Designing a minibinder against FabZ, one mutant at a time

A histidine on a phenylalanine-rich loop is the most distinctive residue of this site on FabZ, the 3-hydroxyacyl-[acyl-carrier-protein] dehydratase, here from Planctomycetota. The site also takes in a nearby helix and the edge of a sheet. The binder has 83 residues, arranged as an extended N-terminal loop, two helices and a short tail. Every structure here is computed, and every effect on binding is a model's assessment of the predicted interface rather than a measurement.

Target sequence: MKYSQLDRILDLEPGERLVAERTLQPDEDYLRDHFPRFPVMPGVMMLETLTQAATWMIHAGDDFASPLLLVHEVRNVKFGDFLAPHQTLQVSATKMKEVDGIITVKGEASKAGRTTVSARILLRRDQYQVEDGGLRNAEIRRRTKKKFTELFGDILSPTTKST

Starting binder: GLDFDFLGLYSLTQKQLDKIFDANEEFQILKLLEEQFDPNLSEEERLKEFKKEFKKKKKKYKKLFRKARKRKKEEYGVKFKDD

Predicted starting complex, target first:
């Protein structure tokens, strides 16, 4: 199963805003049985797309300093339309506030100007406890930053800007 | 790396996930009844079949998230609210 939900980042203001795209491929595993004769993206996967956008936005603003960003809560989830194969979501995440270690992010996805899903995603920062010979926070930061670059290109480099 | 690191919803409790699945089911059933007509089944029969499919998918996704959560606990010592 493909877990990474963003195909590319269109705009990124680290820690403040992220805009991305996600195109539903016709061969994604879950479309075979969701639903027979009516293949559409599962609503939980549309919501996961919002959480990943929020997570990457905050990671970028932190320069990946916190190895974990955990979803504390999701509020005000609204589903507004289906996404069919070959259709593209435009996904946005916007930081609304940060209070008592809880980061509130507004997430929204749309197709052709019609909202398919929206929610408030509450994130908290956390850290790993790692046993001897396990991963350390610095290594997790390095891997996460490397994964970001593999997925989206070197858009955080001081000499390169994403468009 | 760890593929489960990109599933953001794994840190939610099962109760929180249930609320999400219930909201999605309510919306999607209405759209499916409108858009997927079957002349051989009554509306009541179609509704029953859609609810059965949603229950099956809900169980599948909750298992996926539980597996991701278990891996995070075992490999990294992450603690979650409902542990």
């Amino acid at each position: 199963m493909k877990y990474s939900q963003l195909d590319r980042i269109l705009d990124l203001e680290p820690g403040e805003r992220l805009v991305a795209e996600r195109t539903l491929q016709p061969d994604e595993d879950y479309l075979r049985d969701h639903f027979p004769r009516f293949p559409v993206m599962p609503g939980v996967m549309m919501l996961e797309t919002l959480t990943q956008a929020a997570t990457w936005m905050i990671h970028a603003g932190d320069d990946f300093a916190s190895p974990l960003l955990l979803v504390h809560e999701v509020r005000n989830v609204k589903f507004g339309d289906f996404l069919a194969p070959h259709q593209t979501l435009q996904v946005s995440a916007t930081k609304m506030k940060e209070v008592d270690g809880i980061i509130t992010v507004k997430g929204e996805a749309s197709k052709a100007g019609r909202t398919t899903v929206s929610a408030r995603i509450l994130l908290r920062r956390d850290q790993y406890q790692v046993e001897d010979g396990g991963l350390r926070n610095a290594e997790i930061r390095r891997r996460t930053k490397k994964k970001f670059t593999e997925l989206f290109g070197d858009i955080l480099s001081p000499t390169t800007k994403s468009t | 790396g760890l593929d489960f690191d990109f599933l953001g919803l794994y840190s939610l409790t099962q109760k929180q996930l249930d609320k999400i699945f219930d909201a999605n089911e309510e919306f999607q059933i209405l759209k499916l009844l409108e858009e997927q007509f079957d002349p051989n089944l009554s509306e009541e029969e179609r509704l029953k079949e859609f609810k059965k499919e949603f229950k099956k998918k809900k169980k599948k996704y909750k298992k996926l998230f539980r597996k991701a959560r278990k891996r995070k606990k075992e490999e990294y010592g992450v603690k979650f609210k409902d542990d």

At the start, the binder's N-terminal loop runs past FabZ Y3, E48 and L70. Helix 1 lies against FabZ V44, L47 and the loop from F79 to F82, while helix 2 passes FabZ D33, F35 and that histidine, H34. Mutations are always in the binder, and each mutant is compared with the working design, meaning the best one so far.

Mutant 1. L12→I/E35→R/K57→N is predicted to weaken binding sharply. In the starting binder, L12 rests on FabZ V71 and E73, and E35 lies against FabZ F38. Binder K57 forms a salt bridge and a backbone hydrogen bond with FabZ D33 and also touches H34. The mutant cannot be placed reliably, so there are no new contacts to compare. Asparagine cannot keep the salt bridge, but the altered branching at 12 or the reversed charge at 35 could matter as much. The starting binder remains the working design.

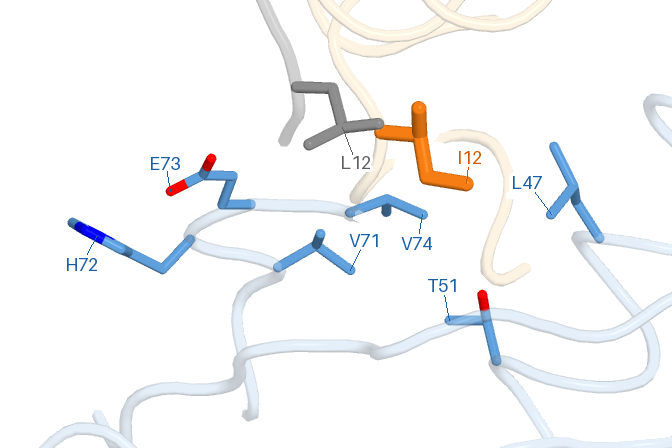
L12→I near FabZ V71, H72 and E73, with the old side chain in gray, the new one in orange and target residues in blue. Dashes in these pictures mark polar contacts in a single prediction; the text counts only contacts that most of the models share.

Mutant 2. Y61→L is predicted to strengthen binding. The tyrosine in helix 2 sits on FabZ P42, V44 and M45, and leucine keeps those contacts while adding Y30. Binder I20 also reaches FabZ V44, and binder F65 reaches M45. In exchange, binder L32 leaves FabZ F35 and F82, and binder K57 loses its hydrogen bond to the D33 backbone. This largely nonpolar patch probably accommodates a compact aliphatic group better than a long ring with a hydroxyl. L61 goes into the working design.

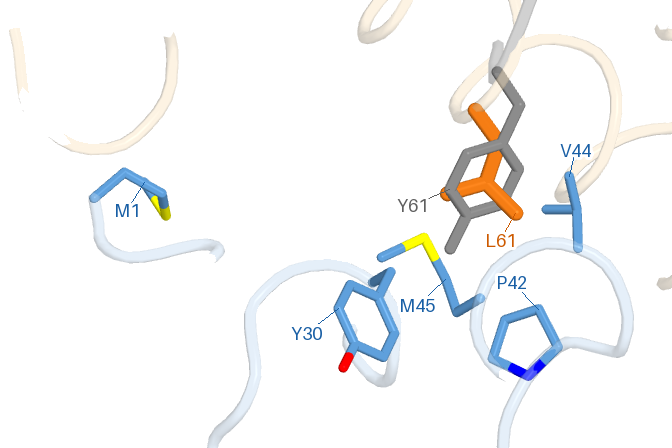
Y61→L among FabZ Y30, P42, V44 and M45.

Mutant 3. With L9→H, predicted binding weakens greatly. Binder L9 nestles against L47, E48 and T51 on the FabZ helix, and its backbone hydrogen-bonds to E48. The histidine version yields no trustworthy complex. A flat, polar ring is likely a poor substitute for leucine here, and disturbing this spot may unsettle the whole N-terminal loop. L9 stays.

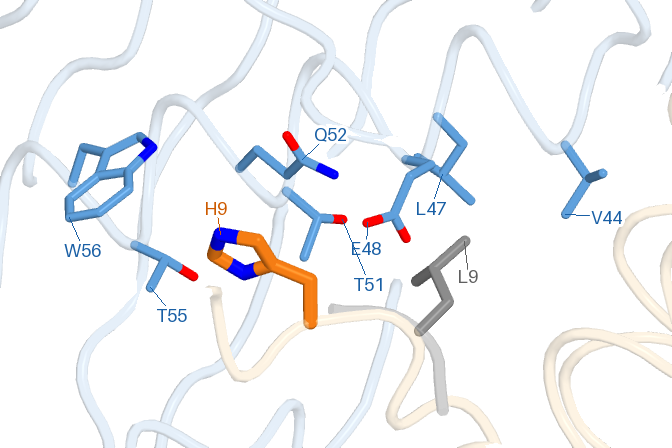
L9→H, laid onto the earlier design's pose, beside FabZ L47, E48 and T51.

Mutant 4. L12→Y/F27→Y/K60→G is expected to weaken binding by a wide margin. Binder residue 12 extends from FabZ V71 to L47 and V74 as well. Binder Y27 gains a hydrogen bond to the FabZ G80 backbone but gives up F79, and glycine at 60 removes a salt bridge to FabZ D33. Binder F6, L9 and L61 also lose FabZ K147, T51 and Y30, respectively. Glycine may loosen helix 2, and the bulkier Y12 may displace the loop, but these effects cannot be separated. None of the three is kept.

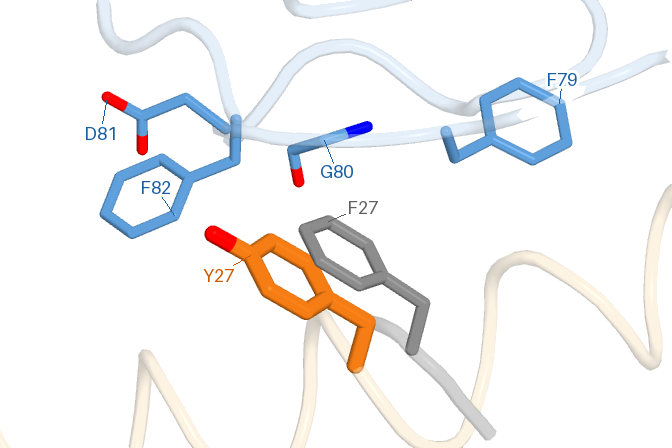
F27→Y alongside FabZ F79, G80, D81 and F82.

Mutant 5. E49→L leaves predicted binding essentially unchanged. The glutamate only grazes FabZ F35, whereas leucine settles against the ring. Binder K31 also picks up a salt bridge to FabZ D81, and binder L32 returns to F82. Leucine on phenylalanine is a reasonable pairing, but position 49 may be too peripheral for it to count. The working design keeps E49.

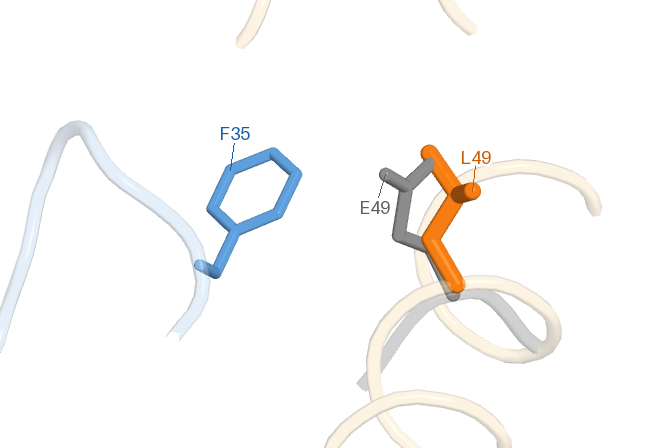
E49→L next to FabZ F35.

Mutant 6. F6→W makes no appreciable difference to predicted binding. Either ring lies against FabZ W56 and K147, and the backbone hydrogen bond to Q52 survives. Tryptophan additionally reaches FabZ T144, and the binder's K31 and L32 make the same gains as in mutant 5. There seems to be room for a larger aromatic here, although phenylalanine already does the job. F6 is retained.

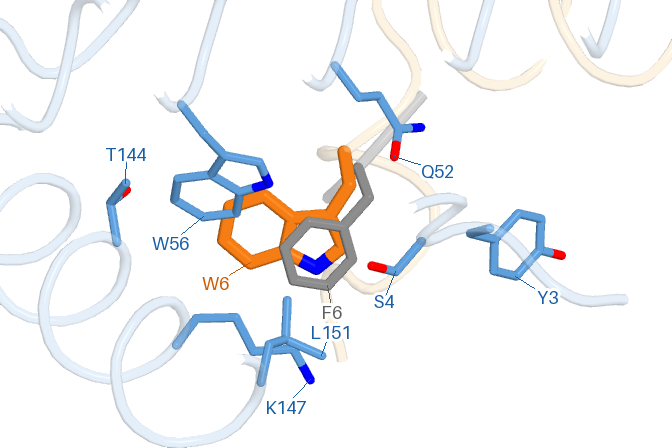
F6→W near FabZ Q52, W56, T144 and K147.

Mutant 7. For E49→F, binding is predicted to stay about the same. The new ring meets FabZ P36 instead of brushing F35, while binder I20 and F65 lose their contacts with FabZ V44 and M45. Glutamate, leucine and phenylalanine all fare alike, which suggests that position 49 contributes little. The mutation is dropped.

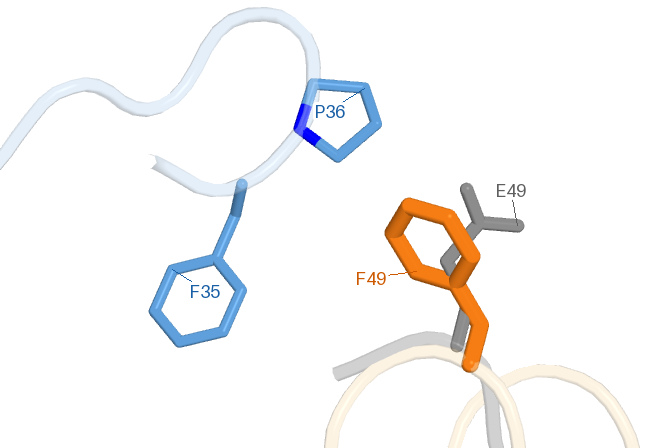
E49→F beside FabZ F35 and P36.

Mutant 8. N24→V/Q28→L/K31→H neither strengthens nor weakens predicted binding noticeably. Valine at 24 stays on FabZ F79 and touches G43, but cannot make the asparagine's hydrogen bond to the G43 backbone. Binder Q28 only skims its surroundings, while L28 sits against FabZ F82. Histidine at 31 holds on to F82 and removes a positive charge near FabZ R114. Added nonpolar contact may be offsetting the lost hydrogen bond. The working design is unchanged.

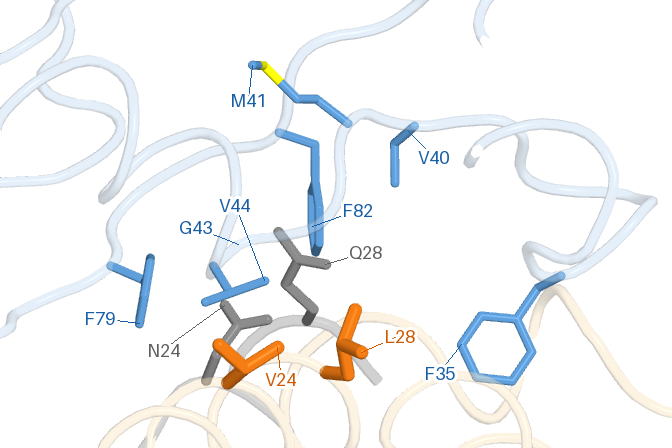
N24→V/Q28→L against FabZ G43, F79 and F82.

Mutant 9. A large weakening of binding is predicted for K31→M. The lysine lies on FabZ F82, close to the like charge of R114, and with methionine the model finds no dependable placement for the binder. The contacts do not explain this, since methionine should suit an aromatic neighbor and relieve the repulsion. Loss of charge is an incomplete answer too, because histidine is tolerated in mutant 8, albeit with other changes. K31 stays.

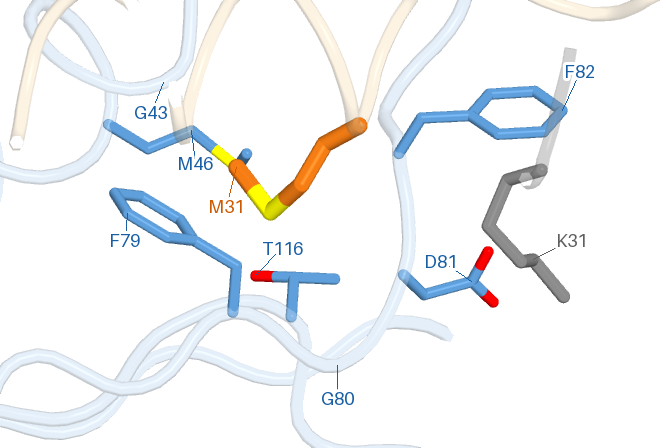
K31→M, laid onto the earlier design's pose, near FabZ G80, D81 and F82.

Mutant 10. Y76→H has little effect on predicted binding. Both rings touch FabZ Y128, and histidine adds L68. Farther along the interface, binder E53 leaves FabZ F35 and binder K60 loses its salt bridge to D33. The end of helix 2 apparently accepts a smaller, more polar ring without any net benefit, and Y76 remains.

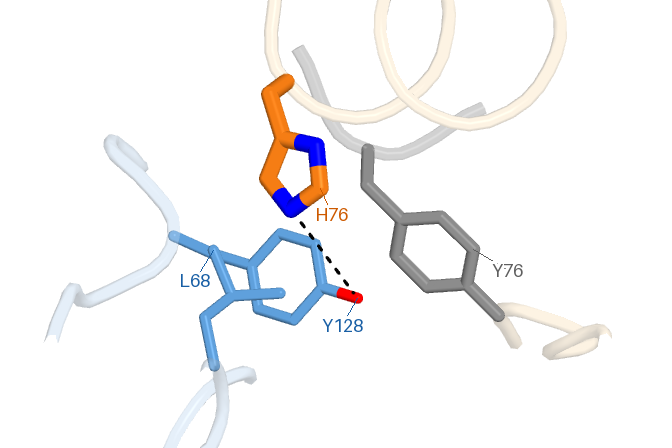
Y76→H by FabZ L68 and Y128, with the old binder laid onto the new pose.

Mutant 11. Q28→E is predicted to strengthen binding. The glutamine makes only glancing contact with FabZ V40, M41, G43, M46 and F82. Glutamate, nearly the same shape, hydrogen-bonds to FabZ H34 and the G43 backbone and rests on F82. G43 lies at the start of a helix, where free backbone NH groups generally welcome a carboxylate, so that is a plausible source of the gain. Binder N24 now also hydrogen-bonds to the FabZ V44 backbone and binder K31 touches D81, although binder I20 and F65 lose FabZ V44 and M45. E28 joins L61 in the working design.

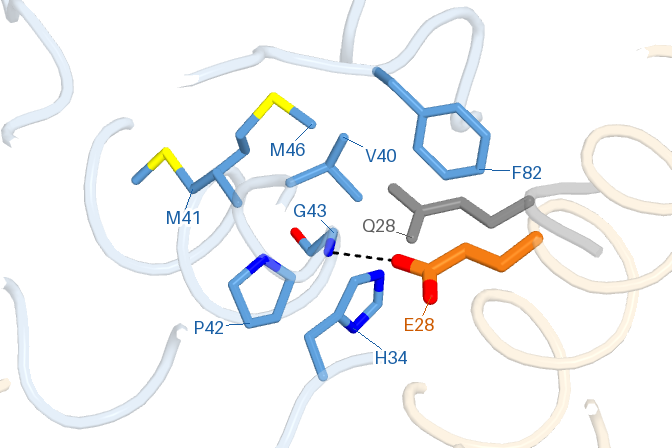
Q28→E among FabZ H34, G43 and F82.

Mutant 12. L9→F/Q16→W/N24→L is predicted to weaken binding severely. Binder F9 keeps the backbone hydrogen bond to FabZ E48, but its ring lies on V44 and L47, away from E48 and T51. Binder W16 touches FabZ E73 in place of glutamine's hydrogen bond to the H72 backbone. Binder L24 loses the bond to the FabZ V44 backbone, and binder E28 loses its bond to G43. New contacts from binder L12 and F27 to FabZ V74 and F82 do not compensate. The lost hydrogen bonds and a poorer fit at 9 are both plausible causes, and all three mutations are discarded.

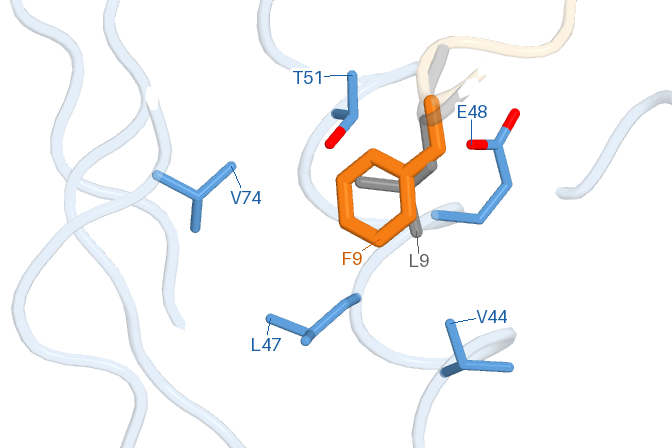
L9→F near FabZ V44, L47, E48 and T51.

Mutant 13. Under L64→E/K72→L/K79→N, predicted binding becomes much weaker. Binder L64 originally touches FabZ Y3, binder K72 hydrogen-bonds to Y128, and binder K79 just brushes R124 and D126. None of the replacements makes a consistent contact. The N-terminal loop shifts too: binder F6 loses its bond to FabZ Q52 and meets T55, while binder L7 trades FabZ Y3 and E48 for L70. A charge at 64 may disrupt the nonpolar cluster around FabZ Y3, though no single mutation is isolated. The working design stands.

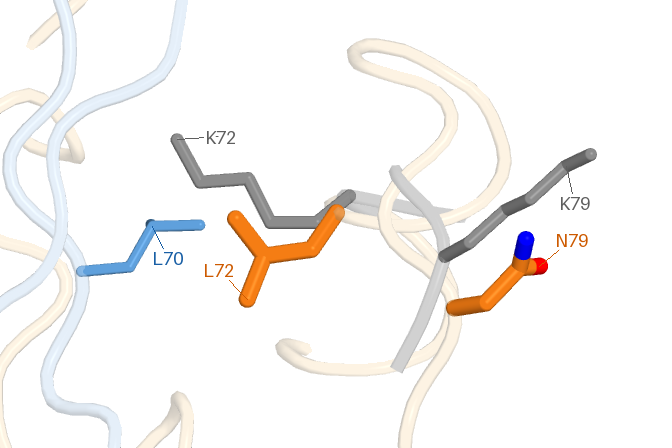
K79→N/K72→L with FabZ L70, the old binder laid onto the new pose.

Mutant 14. Q36→L is predicted to weaken binding. Both side chains touch FabZ F38 from the loop that follows helix 1. Binder I20 gains FabZ V74, and binder K31 loses D81. These small changes do not clearly account for the result, but a more hydrophobic neighbor for F38 brings no predicted benefit here. Q36 is kept.

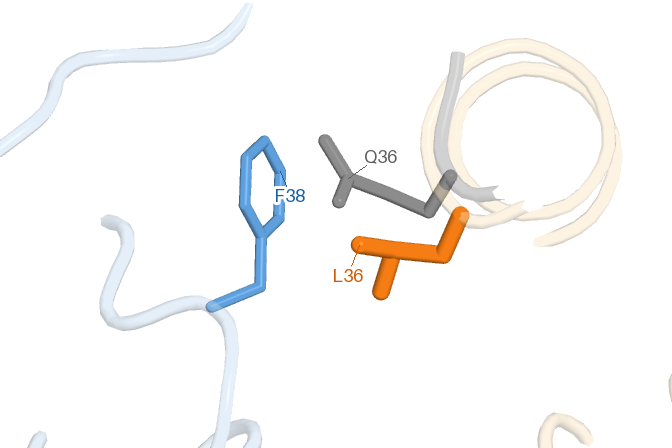
Q36→L next to FabZ F38.

Mutant 15. Predicted binding holds roughly level with F54→Y. In the working design, F54 has no persistent target contact, and tyrosine only brushes FabZ F35 and V44. Binder N24 loses its hydrogen bond to the V44 backbone. The added hydroxyl appears to find no useful partner, and F54 remains.

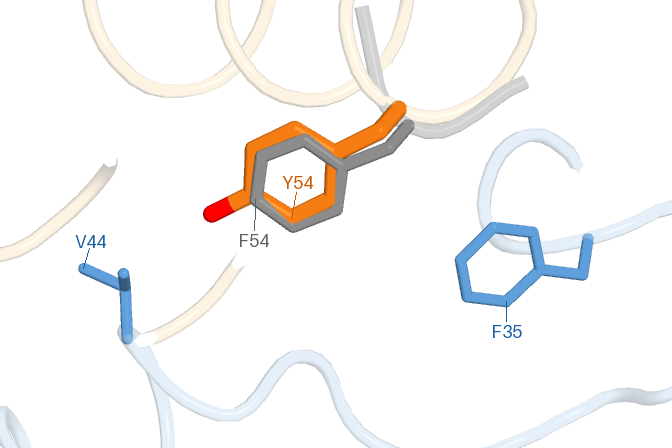
F54→Y near FabZ F35 and V44.

Mutant 16. F4→E/S11→A/K57→L is predicted to strengthen binding. Binder E4 touches FabZ Y3 as the phenylalanine does. Binder A11 gives up serine's hydrogen bond to the FabZ V71 backbone and rests on L70 and V71. Binder L57 stays against FabZ H34 and P42, without lysine's hydrogen bond to H34. Nearby, binder F54 meets FabZ H34, binder K56 meets D33, and binder L61 exchanges P42 for V44. Nonpolar side chains may suit 11 and 57 better, and glutamate may be more comfortable at 4 if that position is exposed, but the credit belongs to the set. All three enter the working design.

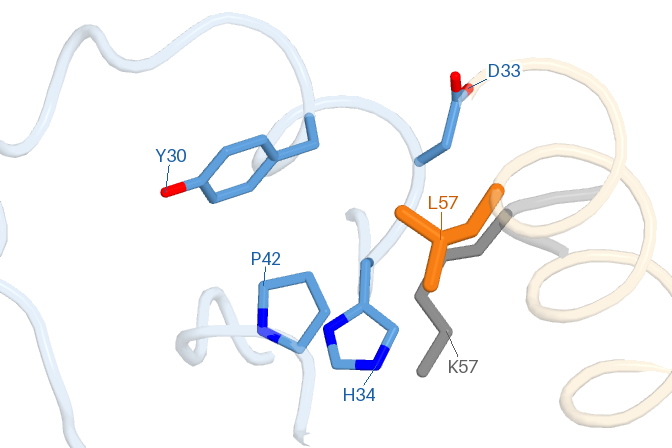
K57→L among FabZ Y30, D33, H34 and P42.

Mutant 17. K81→R brings no real change in predicted binding. Lysine in the binder's tail touches FabZ H72, and arginine adds a hydrogen bond to that residue's backbone, while binder A11 loses FabZ V71. A bond from a presumably mobile tail may be worth little. K81 stays.

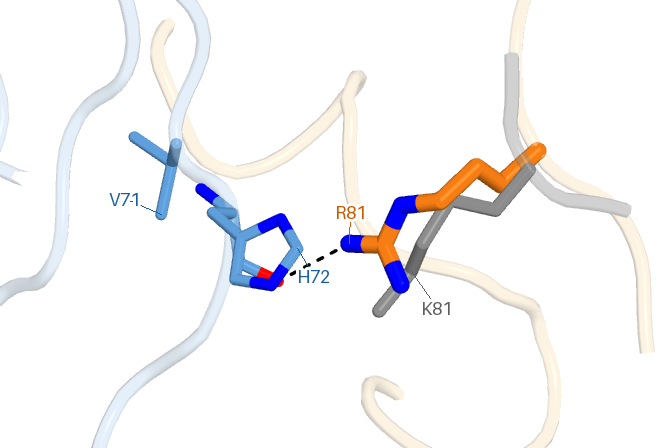
K81→R beside FabZ V71 and H72.

The best design overall is mutant 16, which carries F4→E/S11→A/Q28→E/K57→L/Y61→L. It is predicted to bind much more strongly than the starting binder, and its interface is modelled with confidence.

Final binder: GLDEDFLGLYALTQKQLDKIFDANEEFEILKLLEEQFDPNLSEEERLKEFKKEFKKLKKKLKKLFRKARKRKKEEYGVKFKDD

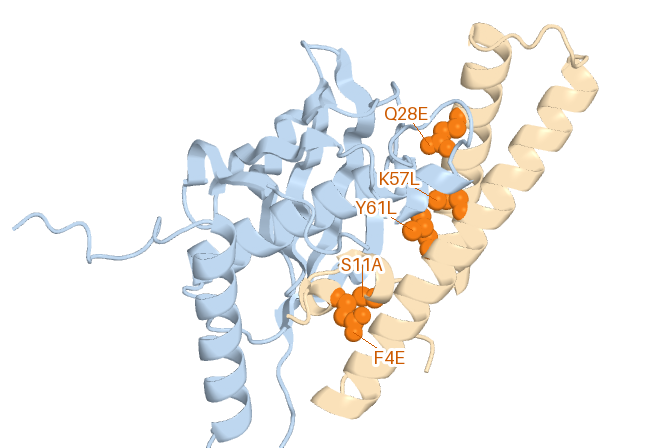
The final complex, with FabZ in pale blue, the binder in pale orange and side chains that differ from the start as orange spheres.

So what does this target want? At the center, the predictions favor a glutamate at binder position 28 to meet FabZ H34 and the G43 backbone, and a leucine at 61 on the nonpolar patch around FabZ V44 and M45. Each is supported by a single mutation. The binder's N24 and Q16 supply further hydrogen bonds to the target backbone. Leucine at 57, alanine at 11 and glutamate at 4 are favored as a group.

The predictions also favor keeping the binder's L9 against FabZ L47, E48 and T51, K31 beside FabZ D81 and F82, and Q36 by FabZ F38. An aromatic at binder position 6 suits FabZ W56. Binder L12 and L64 look worth preserving, although they change only in combinations. Binder positions 49, 54, 76 and 81 accept the substitutions tried without a predicted gain. Avoid histidine at 9, methionine at 31 and leucine at 36, and be wary of adding bulk at the expense of hydrogen bonds to the target's backbone, since extra contact alone often fails to improve predicted binding here.